Scientist: The target is the CoA-binding protein from Erysipelothrix: MNKPYEILNASQNFVVVGINNKPETYAHRIYKLLEQKNKTVIGVNPNYTEIDGKTIYPSFLEITDAVDVAVMVVNPKIGINMLESIKEKGINVLWLQPGTVNDALRAKAQELELNVIEACVLAEYAQNEK

The starting minibinder is: GEISAEDARELRLFIRASIETGHDPEEAVDELLFFFDDVPLSVLAEFFRRANSALSRAFERRINQ

Every structure and outcome here is predicted, and none comes from measurement.

Does binding survive the binder mutation E6F intact?

Colleague: No, it is predicted to weaken sharply. The binder's Glu6, in helix 1, forms a salt bridge with the target's Arg106. Phenylalanine cannot, and its oily ring probably suits this charged patch poorly. The variant has no reliable placement on the target.

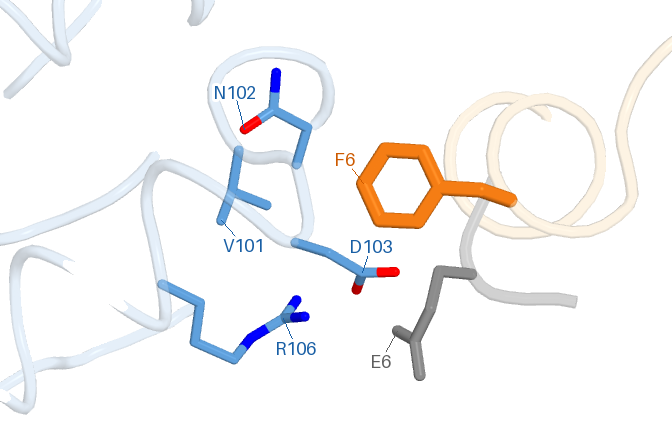
E6F near target Asp103 and Arg106, with the old side chain gray, the new one orange and target residues blue. These views use one predicted model apiece and draw its polar contacts as dashes; a bond that most other predictions lack is treated as absent in the text.

Scientist: Explain what E10K/F14V does to binding.

Colleague: It severely impairs predicted binding, leaving no credible complex. In helix 1, Glu10 pairs with target Arg106 and hydrogen-bonds to the Gly99 backbone, while Phe14 rests against target Tyr26 and Pro98. Reversing the charge or removing the ring could each be responsible.

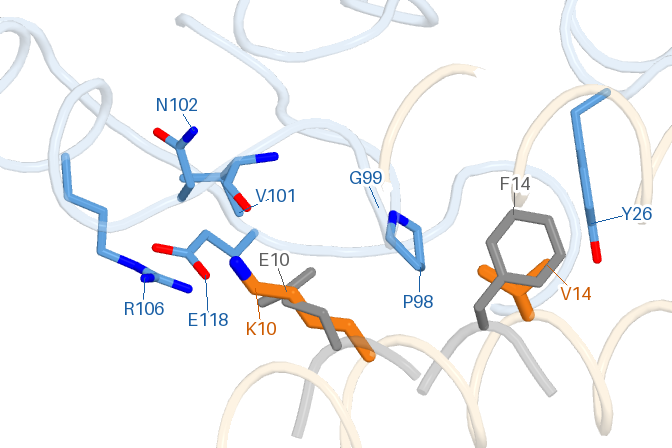
E10K/F14V laid onto the earlier design's pose, near target Tyr26, Pro98 and Arg106.

Scientist: Does E27Y/F35I make this a better binder?

Colleague: No, a far worse one in the prediction, with no dependable placement. In helix 2, Glu27 touches target Glu24, and Phe35 nestles against target Val73, Val74, Gly99 and Thr100. Isoleucine, which branches near the backbone, may fit that surface badly, but Tyr27 could also be at fault.

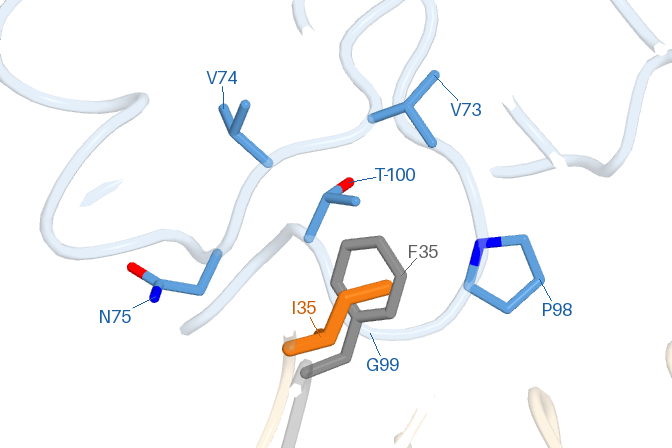
F35I beside target Val73, Val74, Gly99 and Thr100.

Scientist: Is the E6S/A17V variant a weaker or stronger partner for the target?

Colleague: Stronger, the predictions suggest, and it becomes the best design so far. Ser6 replaces the salt bridge to target Arg106 with a hydrogen bond and removes a negative charge near target Asp103. Val17, also in helix 1, keeps alanine's contact with target Cys120 and reaches Tyr26 too. Either mutation could supply the gain.

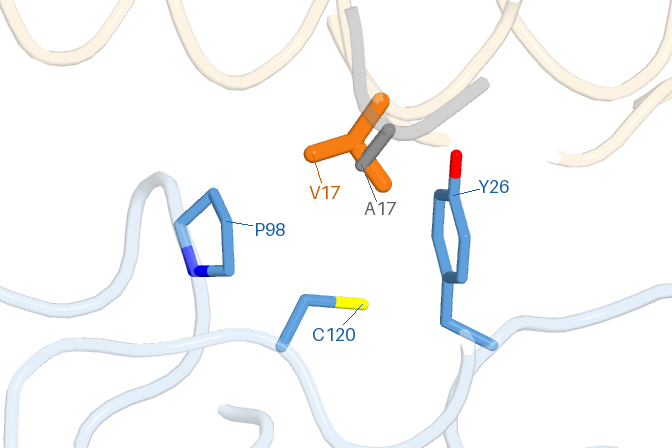
A17V beside target Tyr26, Pro98 and Cys120.

Scientist: What consequence does adding F35L have for binding?

Colleague: Essentially none is predicted, so it is not kept. Leu35 holds on to target Val74 and Gly99, giving up Val73 and Thr100 but meeting Asn75. An aromatic ring seems dispensable here.

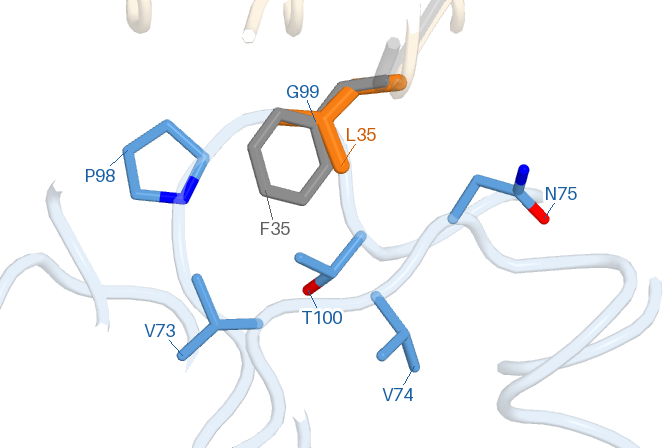
F35L beside target Val74, Asn75 and Gly99.

Scientist: Assess whether F35Y/F36V is likely to gain or lose affinity.

Colleague: It is expected to lose a great deal, and no convincing complex emerges. Tyr35 brings a hydroxyl to a largely nonpolar contact, while Val36 shortens a loop residue that leans on target Gly99. This trial cannot separate their effects.

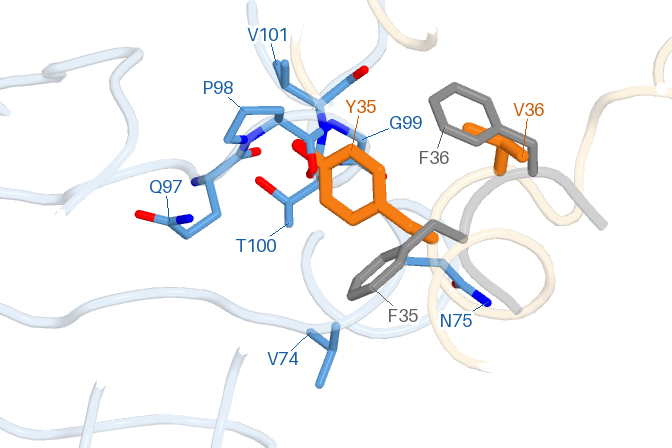
F35Y/F36V laid onto the earlier design's pose, near target Val74, Gly99 and Thr100.

Scientist: Does binding survive S18V/T21E/E31Q intact?

Colleague: No, predicted binding drops steeply and the binder's position becomes uncertain. Valine cannot reproduce Ser18's side-chain hydrogen bond to target Tyr26. Glu21 puts a charge where threonine meets target Leu122 and Ala123, and Gln31 neutralizes a helix 2 glutamate that bonds to the target's Tyr26 backbone. Any of these might matter.

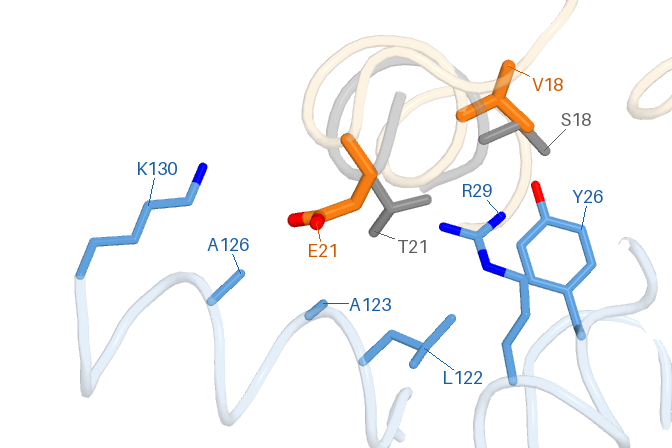
S18V/T21E near target Tyr26, Arg29, Leu122 and Ala123.

Scientist: Explain what S6H/T21Y/F35L does to binding.

Colleague: It impairs modelled binding. His6 only grazes target Arg106, where serine makes a hydrogen bond, and the binder's Glu10 loses its salt bridge to that arginine. Tyr21 exchanges target Leu122 for Ala126. Leu35 sits as it does alone, where it is neutral, so suspicion falls on the other two mutations.

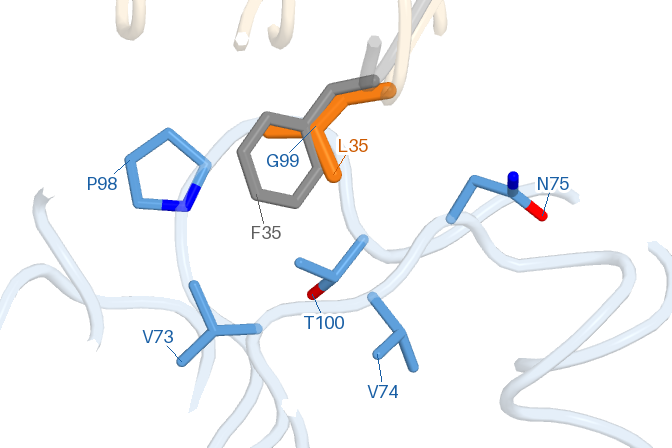
F35L among target Val73, Val74, Asn75 and Gly99.

Scientist: Does H23R/E31R make this a better binder?

Colleague: No, it is predicted to be much worse, with no trustworthy arrangement. The binder's loop residue His23 hydrogen-bonds to target Glu24 and Tyr26 and lies against Arg29, which could repel an arginine. Arg31, meanwhile, cannot accept the backbone hydrogen bond that Glu31 takes from target Tyr26.

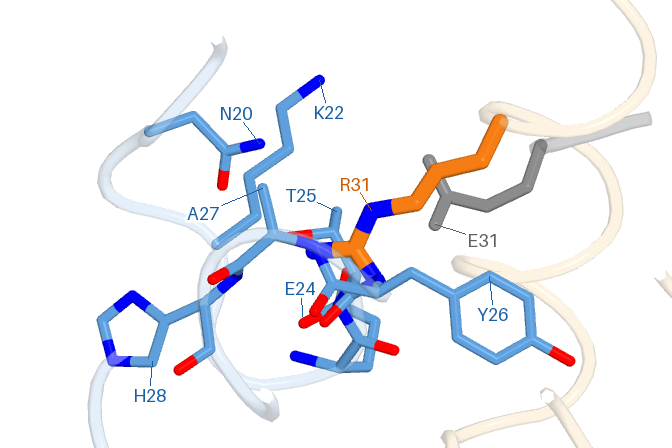
E31R laid onto the earlier design's pose, near target Thr25 and Tyr26.

Scientist: Is the E27R variant a weaker or stronger partner?

Colleague: Weaker, by prediction. Arg27 stays against target Glu24 and even gains a salt bridge to it, while the binder's His23 loses its hydrogen bond to target Tyr26. The contacts do not clearly explain the result, but pairing opposite charges evidently guarantees nothing.

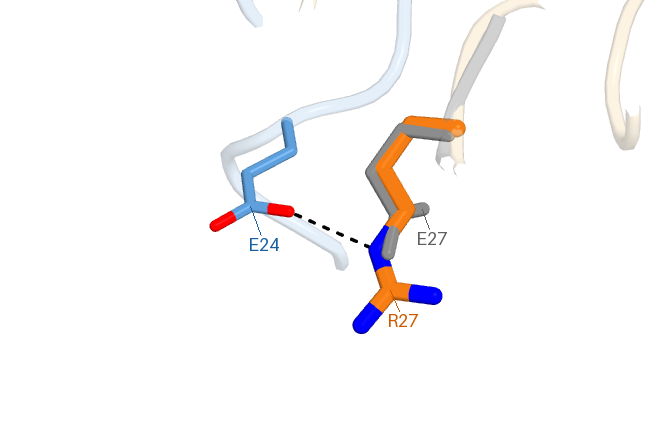
E27R beside target Glu24.

Scientist: What consequence does E10Y/V17S/E27M have?

Colleague: Computed binding becomes far weaker, and the binder cannot be placed with confidence. Tyr10 lacks the charge that pairs with target Arg106, Ser17 offers less nonpolar surface to target Tyr26 and Cys120, and Met27 changes the neighbor of target Glu24. Their individual shares are unknown.

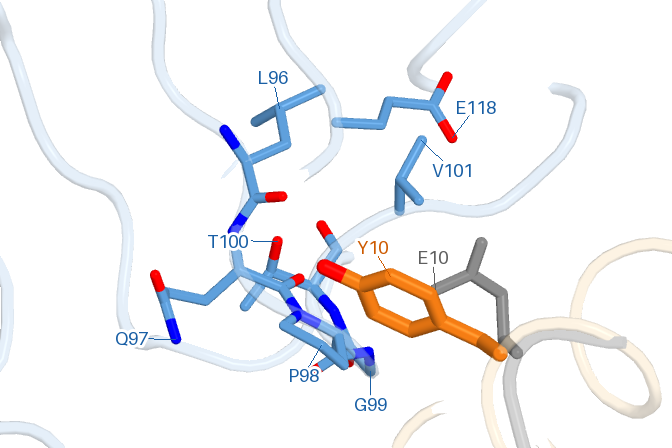
E10Y laid onto the earlier design's pose, near target Gly99, Val101 and Glu118.

Scientist: Assess whether E10L alone is likely to gain or lose affinity.

Colleague: A loss is predicted. Leu10 touches target Pro98 but gives up the Gly99 hydrogen bond, the Val101 contact and the Arg106 salt bridge. The binder's Asp7 picks up that arginine, apparently without making up the difference. Glutamate seems worth having here despite the like charge of target Glu118 nearby.

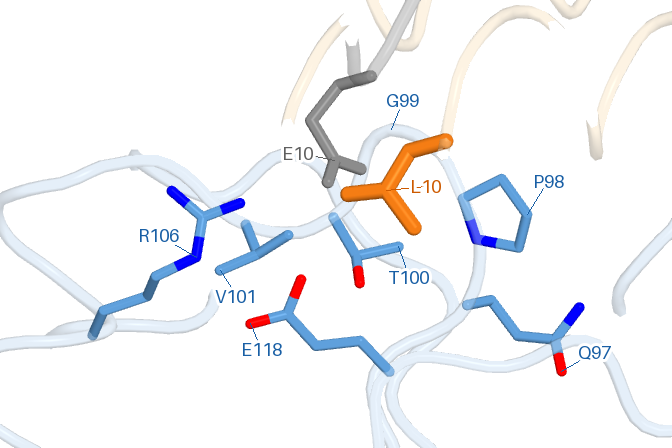
E10L near target Pro98, Gly99, Val101 and Arg106.

Scientist: Does binding survive E27V intact?

Colleague: Yes, and it is predicted to improve, so E27V joins E6S/A17V in the best design so far. Val27 still touches target Glu24, and the binder's His23 gains contact with target Thr25 while losing its Arg29 contact and Tyr26 hydrogen bond. Arginine also removes the negative charge yet fares worse, so valine's compact, neutral shape may be what helps.

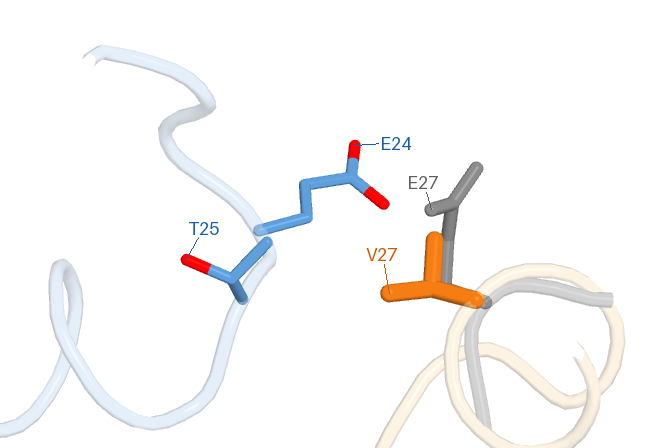
E27V beside target Glu24 and Thr25.

Scientist: Explain what T21F does to binding.

Colleague: It greatly impairs predicted binding. Phe21 keeps threonine's contacts with target Arg29, Leu122 and Ala123 and adds Ala126. However, the binder's His23 loses its hold on target Glu24, Thr25 and Tyr26. The bulky ring plausibly dislodges the neighboring loop.

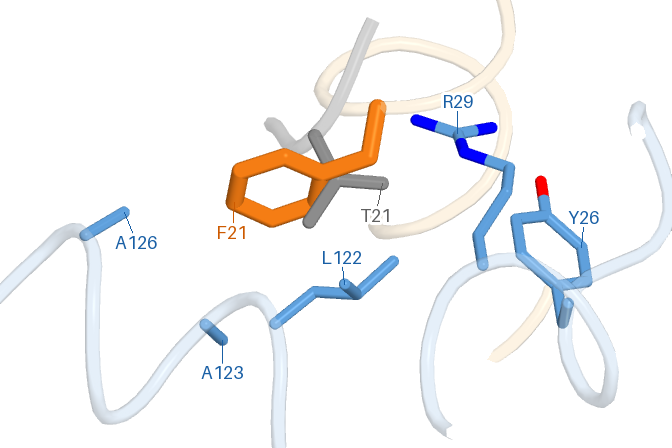
T21F near target Arg29, Leu122, Ala123 and Ala126.

Scientist: Does S6E/E10Y make this a better binder?

Colleague: No, a far worse one is predicted, without a settled position. Ser6 now hydrogen-bonds to target Asp103 and Arg106, and glutamate restores a like charge beside that aspartate. Since the starting design docks with Glu6, losing Glu10's polar contacts is the likelier cause, though it is not isolated here.

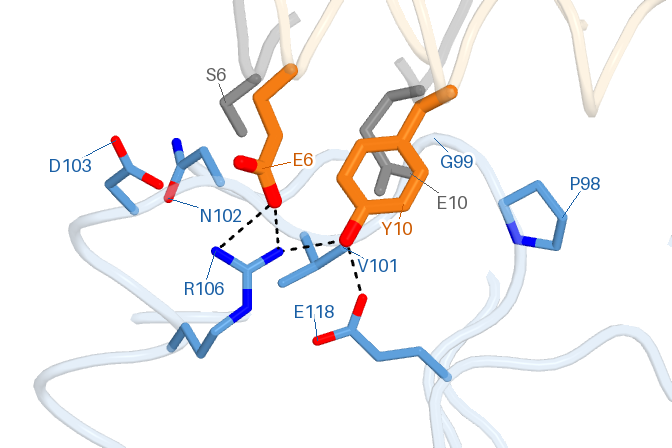
S6E/E10Y near target Gly99, Asp103 and Arg106.

Scientist: Is the F34D variant a weaker or stronger partner?

Colleague: Stronger, as modelled, and it becomes the best design so far. Phe34, in helix 2, only brushes target Asn75 and Ile78, whereas Asp34 makes a backbone hydrogen bond to Asn75. The binder's Thr21 also gains a hydrogen bond to target Tyr26. A small polar residue may suit this spot better than an underused ring.

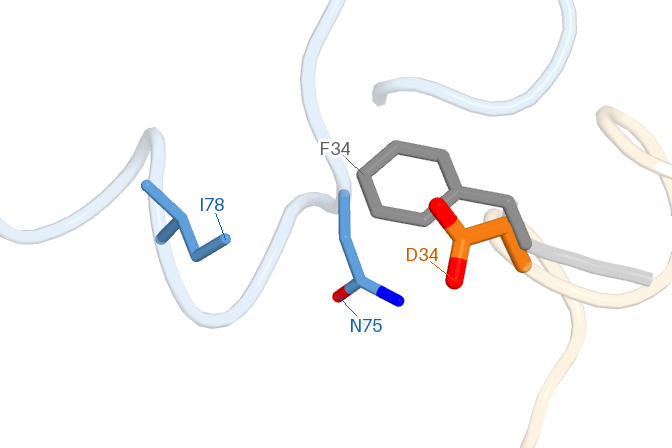
F34D beside target Asn75 and Ile78.

Scientist: What consequence does V17A/F35L/F48L have?

Colleague: Predicted binding becomes stronger, and all three are kept. Ala17 retains target Tyr26 and Cys120 but loses Pro98. Leu35 lets go of target Val73 and adds a backbone hydrogen bond to Asn75. Position 48, in helix 3, has no lasting target contact either way. The binder's Arg9 gains a salt bridge with target Glu118, but no single mutation can take the credit.

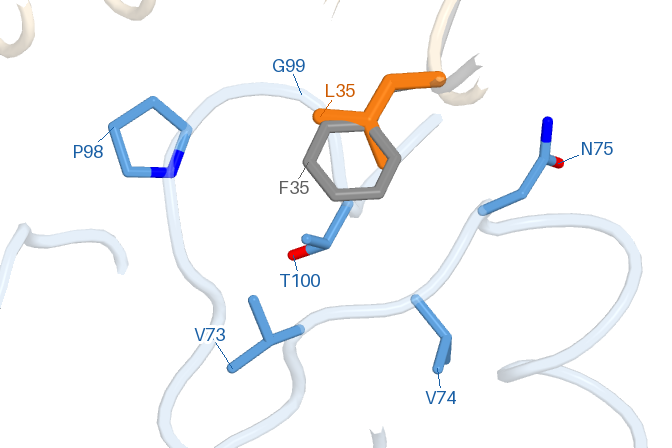
F35L near target Val73, Val74, Asn75 and Gly99.

Scientist: Which design is best overall?

Colleague: That one, which carries E6S/E27V/F34D/F35L/F48L, with position 17 back to alanine. It is predicted to bind far better than the start, with a confidently modelled interface: GEISASDARELRLFIRASIETGHDPEVAVDELLDLFDDVPLSVLAEFLRRANSALSRAFERRINQ

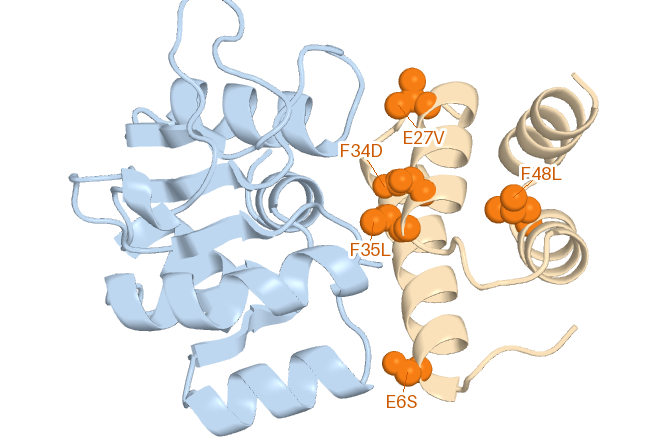
The final complex, with the target pale blue, the binder pale orange and side chains that differ from the start as orange spheres.

Scientist: What does this target want from a binder?

Colleague: Along helix 1, the predictions favor glutamate at 10 for target Arg106 and Gly99, and nonpolar Leu13, Phe14 and a small residue at 17 across target Pro98, Tyr26 and Cys120. Serine at 6 features in the better designs. Compact threonine suits 21, apparently leaving the binder's His23 free to join Glu31 against target Thr25 and Tyr26.

In helix 2, they favor valine at 27, aspartate at 34, and leucine or phenylalanine at 35 against target Val74 and Gly99. The binder's acidic Asp37 and Asp38 then meet target Lys77.

They argue against phenylalanine at 6, aromatic bulk at 21, arginine at 27 and replacing Glu10. Mutations at 14, 18, 23, 31 and 36 appear only in combinations that fare badly, so those positions call for caution, though their individual importance remains uncertain.